# Engineering an antibody against an NFACT RNA-binding domain-containing protein

The target is an NFACT RNA-binding domain-containing protein from a viral metagenome, possibly just one domain of it. Its binding site is built largely from loops, with contributions from strands and helices.

Target sequence: MKTLYIDNYTYRIGANAKENDQLIESSDKLDTWFHLDDLPSCHGIINCPIDKLSKQIIYLCAINIKKNSKFKKICNVKVVYTQIENIKKTDKLGEVQLLKKCKTILV

The binder is an antibody Fv with a heavy chain (HC) and a light chain (LC), each numbered sequentially.

Starting design: VH: QVHLQQSGAELLRPGTSVKMSCKASGYDFTKYYIGWTKQRPGHGLEWIGDIAPKYGSGNYNEKFKGKATLTADKSSSTAYMQFSSLTSEDSAIYYCARPRDYYDGDDVNAYWGQGTSVTVSS VL: DIILTQDELSNPVTSGESVSISCRSSKSLVNDLGNNMLNWFLQRPGQSPQLLIYLASDRASGVSDRFSGSGSGTDFTLEISRVKAEDVGVYYCQQDDDEPYTFGGGTKLEIK

Predicted structure:
């Protein structure tokens, strides 16, 4: 589990499927979740509602997901982000289902 | 379910080139890298590089830059590796593989093709 | 490049015994997320490599619980309990922490 301090917020990144599952389970419903769009990746969760996040903080959260992936050398990788209330864990460890269309950023 | 089918054995002369294929089935070809590995008797296993089919970009072991070219065709779900300027040292079995990604609850396996035997003889 | 060193087994193994295979890395394999980026493969005679263990200790799907991985940083071990004839082959450790990804030299397991 990697922890970054961004502004007054704590951003946590799960290191594997088990940690990703635990991170989601322990997070508040209004915390903001980050993941590569339609690609395997680690999960990042910042303890801040999505509407309180600046563009700079969103970028930092997203770039840290890409940097910890096999796609770190690719330009303009799409990262999806939404509040925890809009995702649902599946039966597979660390996997989630998006409950609605989510915001994205290219990093 | 996940399957990687490689092209057949090649017998080639020095100085020529070869292009071998790796056809993927049973999963979304664009979600995972395809890696390539060389195996010579007595030399173990050497990673050549990998390619991200979604982006068409590859990462290469420096030892194989200029020697190997990795490409992917999304429409046929097929990855390719081309070797140029063949020598007897290129005689080996070449494997393609979809490596395990560690983060999501997807299939926790890696999948290897059956290998393509390349023989370079004068 | 990261060098992985595997020791040879001194003698063929008796069926039903346990065996340990070592892998030592020239550099720590712990990545920025705290994962040990070390995999174990079995290559049976005439076959492609098969993933047994990933992240040093996690068993791949469908792999017998007779296989277990342990270790961290630079020192790793694959344990095989109750060795069977089907376990014959060459065991490779492989790191995917830093490019170029590299393999150990392999450890041949034979049964007498």
């Amino acid at each position: 589990m990697k922890t970054l301090y961004i502004d007054n917020y704590t951003y946590r990144i799960g290191a594997n499927a088990k940690e990703n599952d635990q991170l989601i389970e322990s997070s508040d419903k209004l915390d903001t979740w980050f993941h590569l769009d339609d690609l395997p990746s680690c999960h990042g969760i910042i303890n801040c509602p999505i509407d309180k996040l600046s563009k700079q903080i969103i970028y930092l959260c997203a770039i840290n997901i890409k940097k910890n992936s096999k796609f770190k050398k690719i330009c303009n990788v799409k990262v999806v982000y939404t509040q925890i209330e809009n995702i649902k864990k599946t039966d597979k460890l660390g996997e989630v289902q998006l409950l609605k269309k989510c915001k994205t950023i290219l990093v | 379910q996940v399957h990687l089918q490689q092209s057949g054995a090649e017998l080639l002369r020095p100085g020529t080139s070869v292009k071998m294929s790796c056809k993927a089935s049973g999963y979304d070809f664009t979600k995972y890298y395809i890696g390539w590995t060389k195996q010579r008797p007595g030399h173990g296993l050497e990673w050549i590089g990998d390619i991200a089919p979604k982006y068409g970009s590859g990462n290469y072991n420096e030892k194989f830059k200029g020697k190997a070219t990795l490409t992917a065709d999304k429409s046929s779900s097929t990855a390719y590796m081309q070797f140029s300027s063949l020598t007897s040292e290129d005689s080996a079995i070449y494997y393609c593989a979809r490596p395990r990604d560690y983060y999501d609850g997807d299939d926790v396996n890696a999948y290897w093709g059956q290998g393509t035997s390349v023989t370079v003889s004068s | 490049d990261i060098i992985l060193t595997q020791d040879e087994l001194s003698n063929p193994v008796t069926s039903g015994e346990s065996v340990s295979i070592s892998c030592r890395s020239s550099k720590s394999l712990v990545n920025d997320l705290g994962n040990n980026m070390l995999n174990w493969f079995l290559q049976r005679p005439g076959q492609s490599p098969q993933l047994l263990i990933y992240l040093a200790s996690d068993r791949a799907s469908g792999v017998s619980d007779r296989f277990s991985g342990s270790g961290s940083g630079t020192d790793f071990t694959l344990e095989i309990s109750r060795v069977k004839a089907e376990d014959v082959g060459v065991y490779y450790c492989q790191q995917d922490d830093d490019e170029p990804y590299t393999f150990g030299g392999g450890t041949k397991l034979e049964i007498k």

Every structure and every favorable, unfavorable or neutral effect below is computed rather than measured. Each mutant is made from the current lead and compared with it.

## 1. HC T30V and HC D104I

HC T30, in CDR-H1, grazes target L39, while HC D104, in CDR-H3, hydrogen-bonds to target H35 and H43. Replacing them is predicted to be damaging, so the starting design remains the lead. V30 keeps the faint contact, but I104 only brushes the target. Losing a polar partner for the histidines is the likelier cause.

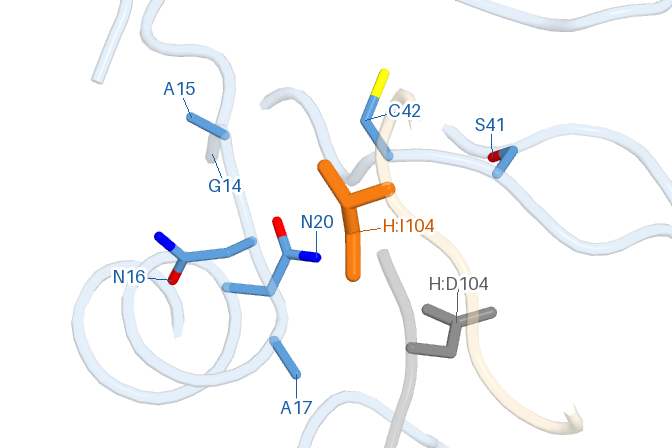
HC D104I near target A17, N20 and S41, with the old binder laid onto the new pose (old side chain gray, new one orange, target residues blue). Each close-up shows one of several predicted models, with close polar atoms joined by dashes; the text counts only contacts that most of the models share.

## 2. HC Y55N and HC G105L

In CDR-H2, HC Y55 rests against target L39, F71 and I74. HC G105, in CDR-H3, makes a backbone-to-backbone hydrogen bond with target L93. The predicted effect is strongly negative, and the mutant is dropped. Its placement on the target is too uncertain for contacts to be read. Asparagine may cover the hydrophobic patch poorly, and leucine may not fit where glycine does.

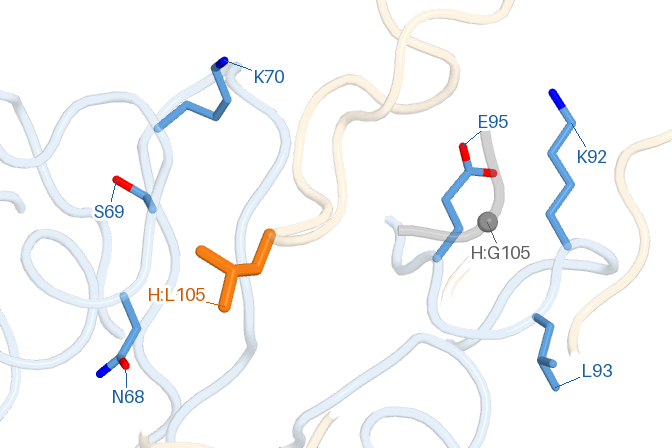
HC G105L with target K92, L93 and E95, the mutant laid onto the earlier design's pose.

## 3. HC D106N and LC L33Y

HC D106, in CDR-H3, lies near the like-charged target E95. LC L33, in CDR-L1, nestles among target K2, I13, A15, C42 and N68. This pair is predicted to be very harmful and is not kept. N106 hydrogen-bonds to the target A15 backbone and Y33 to target N68, but the binder shifts and HC K31 loses its salt bridge to target D38. The larger ring may displace the antibody.

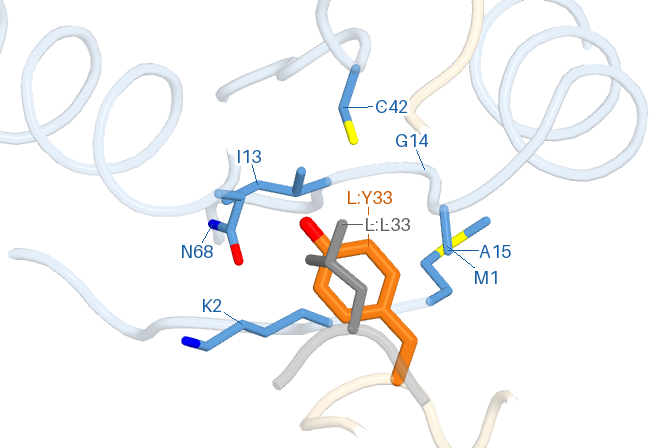
LC L33Y with target K2, I13, A15 and N68.

## 4. LC D32Q and LC L33F

LC D32 makes glancing contact with target K2 and N68, next to the more closely packed LC L33. The predicted effect of replacing both is negative, leaving the lead unchanged. Q32 hydrogen-bonds to target N68, but F33 misses target C42, and LC N35 loses its hold on target A15. An aromatic ring again appears to suit this spot less well than leucine.

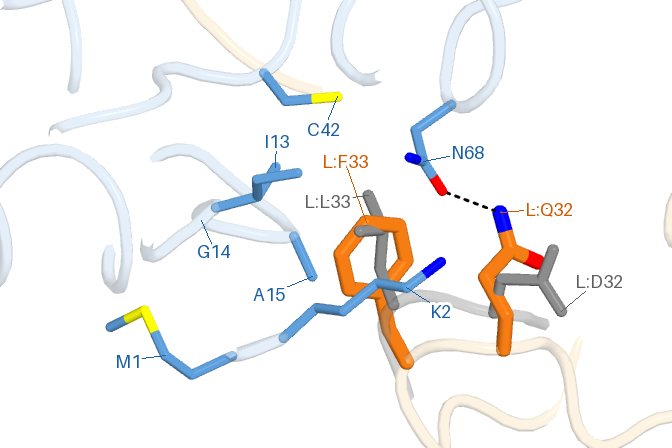
LC L33F and LC D32Q with target K2, I13, C42 and N68.

## 5. HC S57T and LC M37E

HC S57, in CDR-H2, skims target I74, and LC M37, in CDR-L1, has no consistent target contact. The mutant is predicted to be severely damaging and is discarded. No reliable bound arrangement emerges, and the original contacts do not explain why.

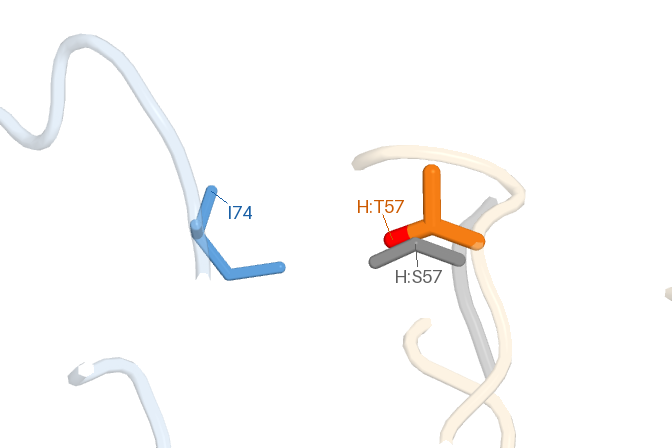
HC S57T beside target I74, the mutant laid onto the earlier design's pose.

## 6. HC Y103F and HC D104E

HC Y103, in CDR-H3, lies against target A15, S41 and C42, hydrogen-bonding to the target N68 backbone and, through its own backbone, to target N20. Its neighbor D104 engages the target histidines. These replacements are predicted to be advantageous, and the mutant becomes the current lead.

F103 gives up the N68 bond but keeps the rest. E104 retains the bond to target H35 and reaches target G94, while HC Y102 settles against target N16. The longer acid may fit better, though the benefit cannot be assigned to either replacement.

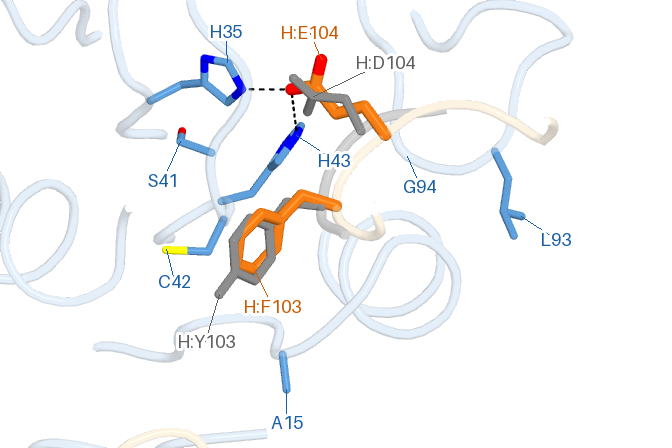
HC Y103F and HC D104E with target H35, S41, C42 and G94.

## 7. HC Y33R and LC N35D

HC Y33, in CDR-H1, leans on target K70 and F71 and hydrogen-bonds to the K70 backbone. LC N35, in CDR-L1, bonds to the target A15 backbone. The predicted effect is sharply negative, so the lead stands. R33 preserves the tyrosine's contacts but brings positive charge beside a lysine. D35 loses the A15 bond, plausibly because aspartate lacks asparagine's hydrogen-bond donor. Either could be costly.

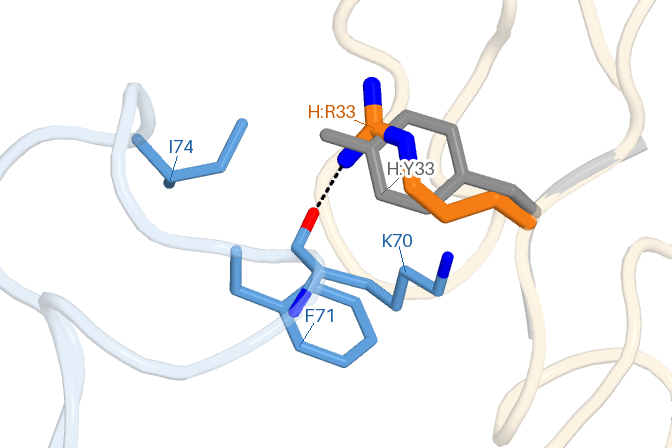
HC Y33R with target K70, F71 and I74.

## 8. HC Y33F and HC Y55F

These tyrosines both contact target F71, with Y33 also meeting target K70 and Y55 meeting target L39 and I74. Removing their hydroxyls is predicted to be helpful, and both phenylalanines are carried forward. The rings keep their packing partners, and HC S57 closes in on target I74, although the bond to the K70 backbone disappears. This patch seems to reward nonpolar coverage more than that hydrogen bond.

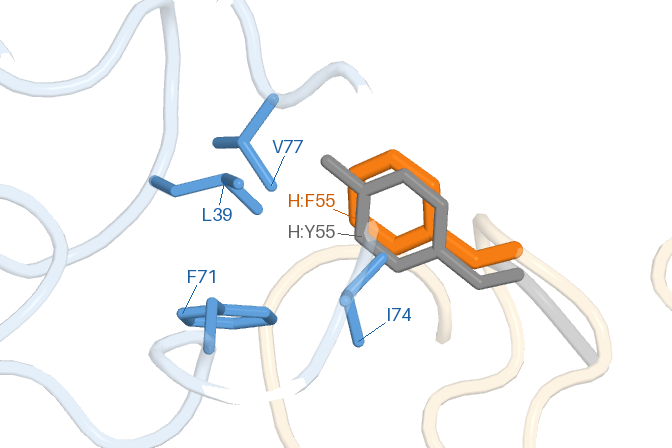
HC Y55F with target L39, F71, I74 and V77.

## 9. HC K31W and HC F103L

HC K31, in CDR-H1, forms a salt bridge with target D38, and HC F103 covers target A15, S41 and C42. The mutant is predicted to be highly damaging and is set aside. W31 spreads across target D38, L39 and P40 but cannot pair charges, while L103 keeps S41 and C42 and loses A15. The added bulk at 31 may be poor compensation for the salt bridge.

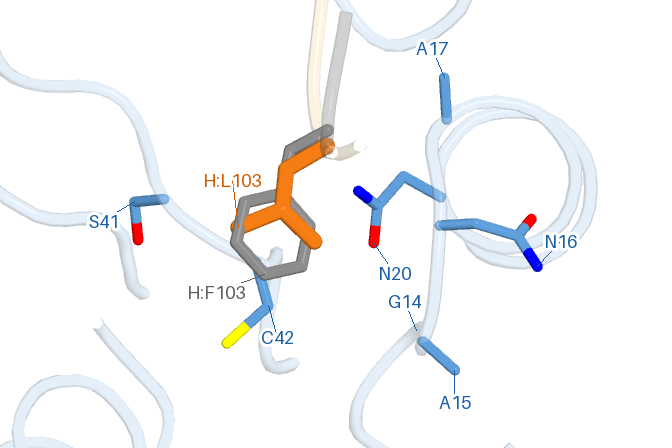
HC F103L with target A15, N20, S41 and C42.

## 10. HC F103Y and HC E104T

In the current lead, HC F103 sits against target A15, S41 and C42, and HC E104 is modelled near the like-charged target E95. These replacements are predicted to be tolerated, without displacing the lead. Y103 recovers the bond to the target N68 backbone, and T104 rests against E95, but HC D101 leaves target P40. Position 104 appears not to need a charge.

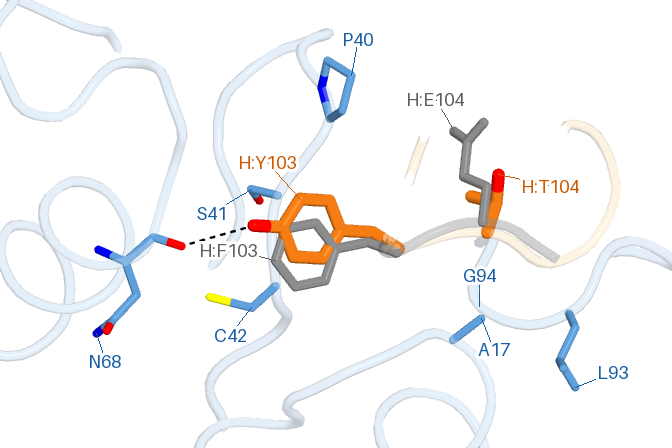
HC F103Y and HC E104T with target P40, S41, C42 and N68.

## 11. HC F103T and LC N35W

Both original residues meet target A15, HC F103 through packing and LC N35 through a hydrogen bond to its backbone. Replacing them is predicted to be harmful, and neither change is kept. T103 retains S41 among its packing partners, while W35 lies against A15 without the bond. A new salt bridge from HC E104 to target K92 does not rescue the mutant. As with N35D, the missing A15 bond may matter.

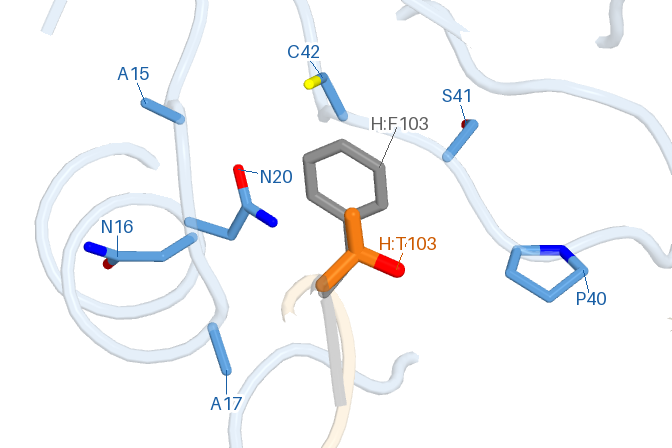
HC F103T with target A15, N20 and S41.

## 12. HC D101V and HC F103N

Within CDR-H3, HC D101 contacts target P40, and HC F103 contacts the adjacent S41 and C42 as well as A15. The predicted effect is neutral, and the lead is retained. V101 still meets P40. N103 keeps S41 and C42, and its backbone bonds to target N20. An aromatic ring at 103 therefore seems dispensable.

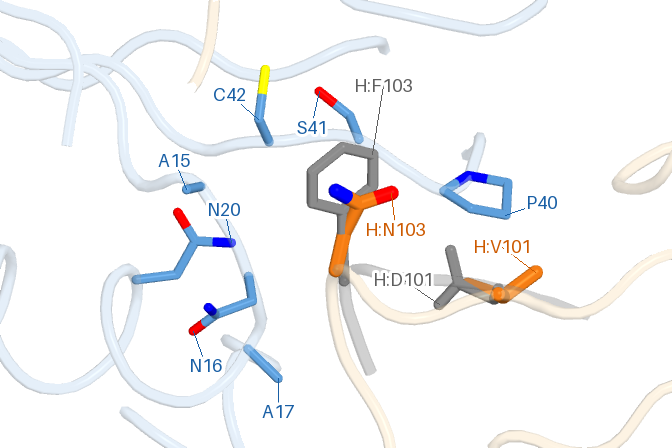
HC F103N and HC D101V with target N20, P40, S41 and C42.

## 13. HC E104D and LC D98E

HC E104 lies near target E95, whereas LC D98, in CDR-L3, makes no lasting target contact. Exchanging the acids is predicted to be harmless but brings no gain, so the lead stays. D104 only grazes target A17, P40 and L93, and E98 remains unengaged. Side-chain length at 104 appears to matter little in this setting.

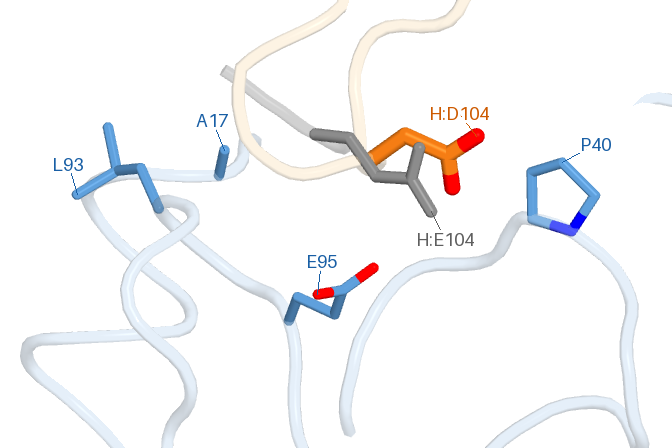
HC E104D with target A17, P40, L93 and E95.

## 14. HC G105R and LC L33D

HC G105 pairs its backbone with that of target L93, and LC L33 sits among target K2, I13, A15 and N68. The predicted effect is strongly negative, and the mutant is rejected. R105 contacts target K92 and L93 and bonds to the K92 backbone, but the original backbone pairing is gone, as is that of HC Y102 with target A17. D33 trades its packing for a salt bridge to K2. Disturbing CDR-H3 and losing leucine's nonpolar contacts may both contribute.

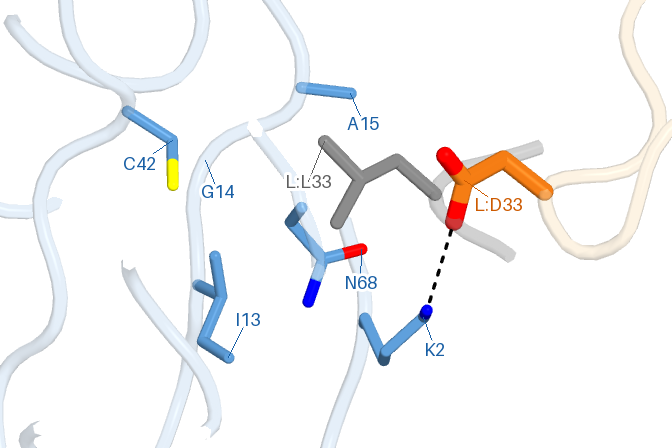
LC L33D with target K2, I13, A15 and N68.

## 15. HC F55Y and HC F103G

HC F55 covers target L39, F71 and I74, while HC F103 covers target A15, S41 and C42. This combination is predicted to be tolerated, and the lead is unchanged. Y55 keeps F71 and I74. G103 has no persistent contact, but HC Y102 now meets S41, perhaps compensating. Such tolerance at 103 points toward K31W and N35W as the likelier liabilities in mutants 9 and 11.

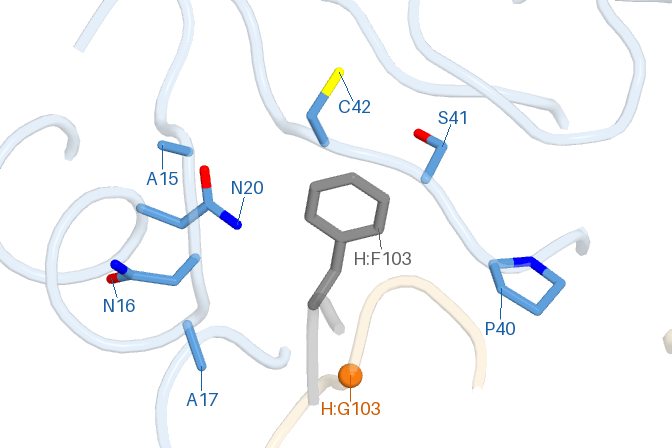
HC F103G with target A15, S41 and C42.

## 16. HC G58A and HC R100P

Neither HC G58, in CDR-H2, nor HC R100, in CDR-H3, holds a regular contact with the target. The predicted effect of replacing them is positive, making this mutant the current lead. A58 stays clear of the target, P100 just brushes target K70, and HC N59 gains a hydrogen bond to target K73. The contacts explain little. Alanine and proline both restrict backbone motion and may steady their loops.

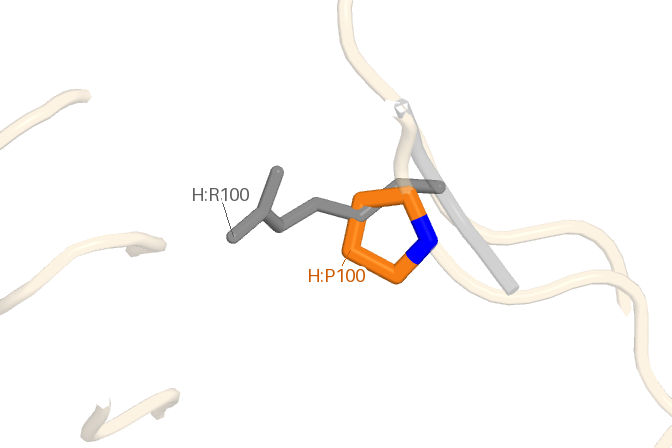
HC R100P, with no target residue close enough to be drawn.

## What the target wants from a binder

Mutant 16 is the best design overall and is predicted to be far better than the start. It carries HC Y33F, Y55F, G58A, R100P, Y103F and D104E, and its interface is modelled with confidence.

Final design: VH: QVHLQQSGAELLRPGTSVKMSCKASGYDFTKYFIGWTKQRPGHGLEWIGDIAPKFGSANYNEKFKGKATLTADKSSSTAYMQFSSLTSEDSAIYYCARPPDYFEGDDVNAYWGQGTSVTVSS VL: DIILTQDELSNPVTSGESVSISCRSSKSLVNDLGNNMLNWFLQRPGQSPQLLIYLASDRASGVSDRFSGSGSGTDFTLEISRVKAEDVGVYYCQQDDDEPYTFGGGTKLEIK

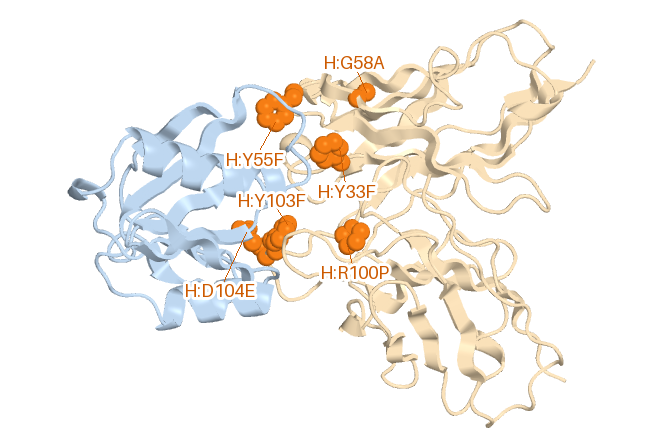
The whole final complex, with the target pale blue, the binder pale orange and side chains that differ from the start as orange spheres.

Because replacements come in pairs, preferences at single positions are inferences. The predictions favor aromatic rings at HC 33 and 55, with phenylalanine at both doing best, over target K70 and the hydrophobic patch of L39, F71, I74 and V77. They also favor leucine at LC 33 against target I13 and A15, and asparagine at LC 35 to bond with the A15 backbone.

In CDR-H3, the favored design pairs the backbones of HC Y102 and G105 with target A17 and L93. HC 104 appears to prefer a polar residue, with glutamate reaching target H35 and H43 in the final model, whereas HC 103 accepts widely differing side chains. Complementary charges accompany these contacts, with HC K31 beside target D38 and LC E99 pairing with target K73. Alanine at HC 58 and proline at HC 100 are favored together, despite having little direct contact.

The predictions argue against bulky residues at HC 105, rings or an acid at LC 33, arginine at HC 33, asparagine at HC 55 and isoleucine at HC 104. They also disfavor replacing HC K31 with tryptophan, giving up the hydrogen bond from LC N35, and combining HC S57T with LC M37E.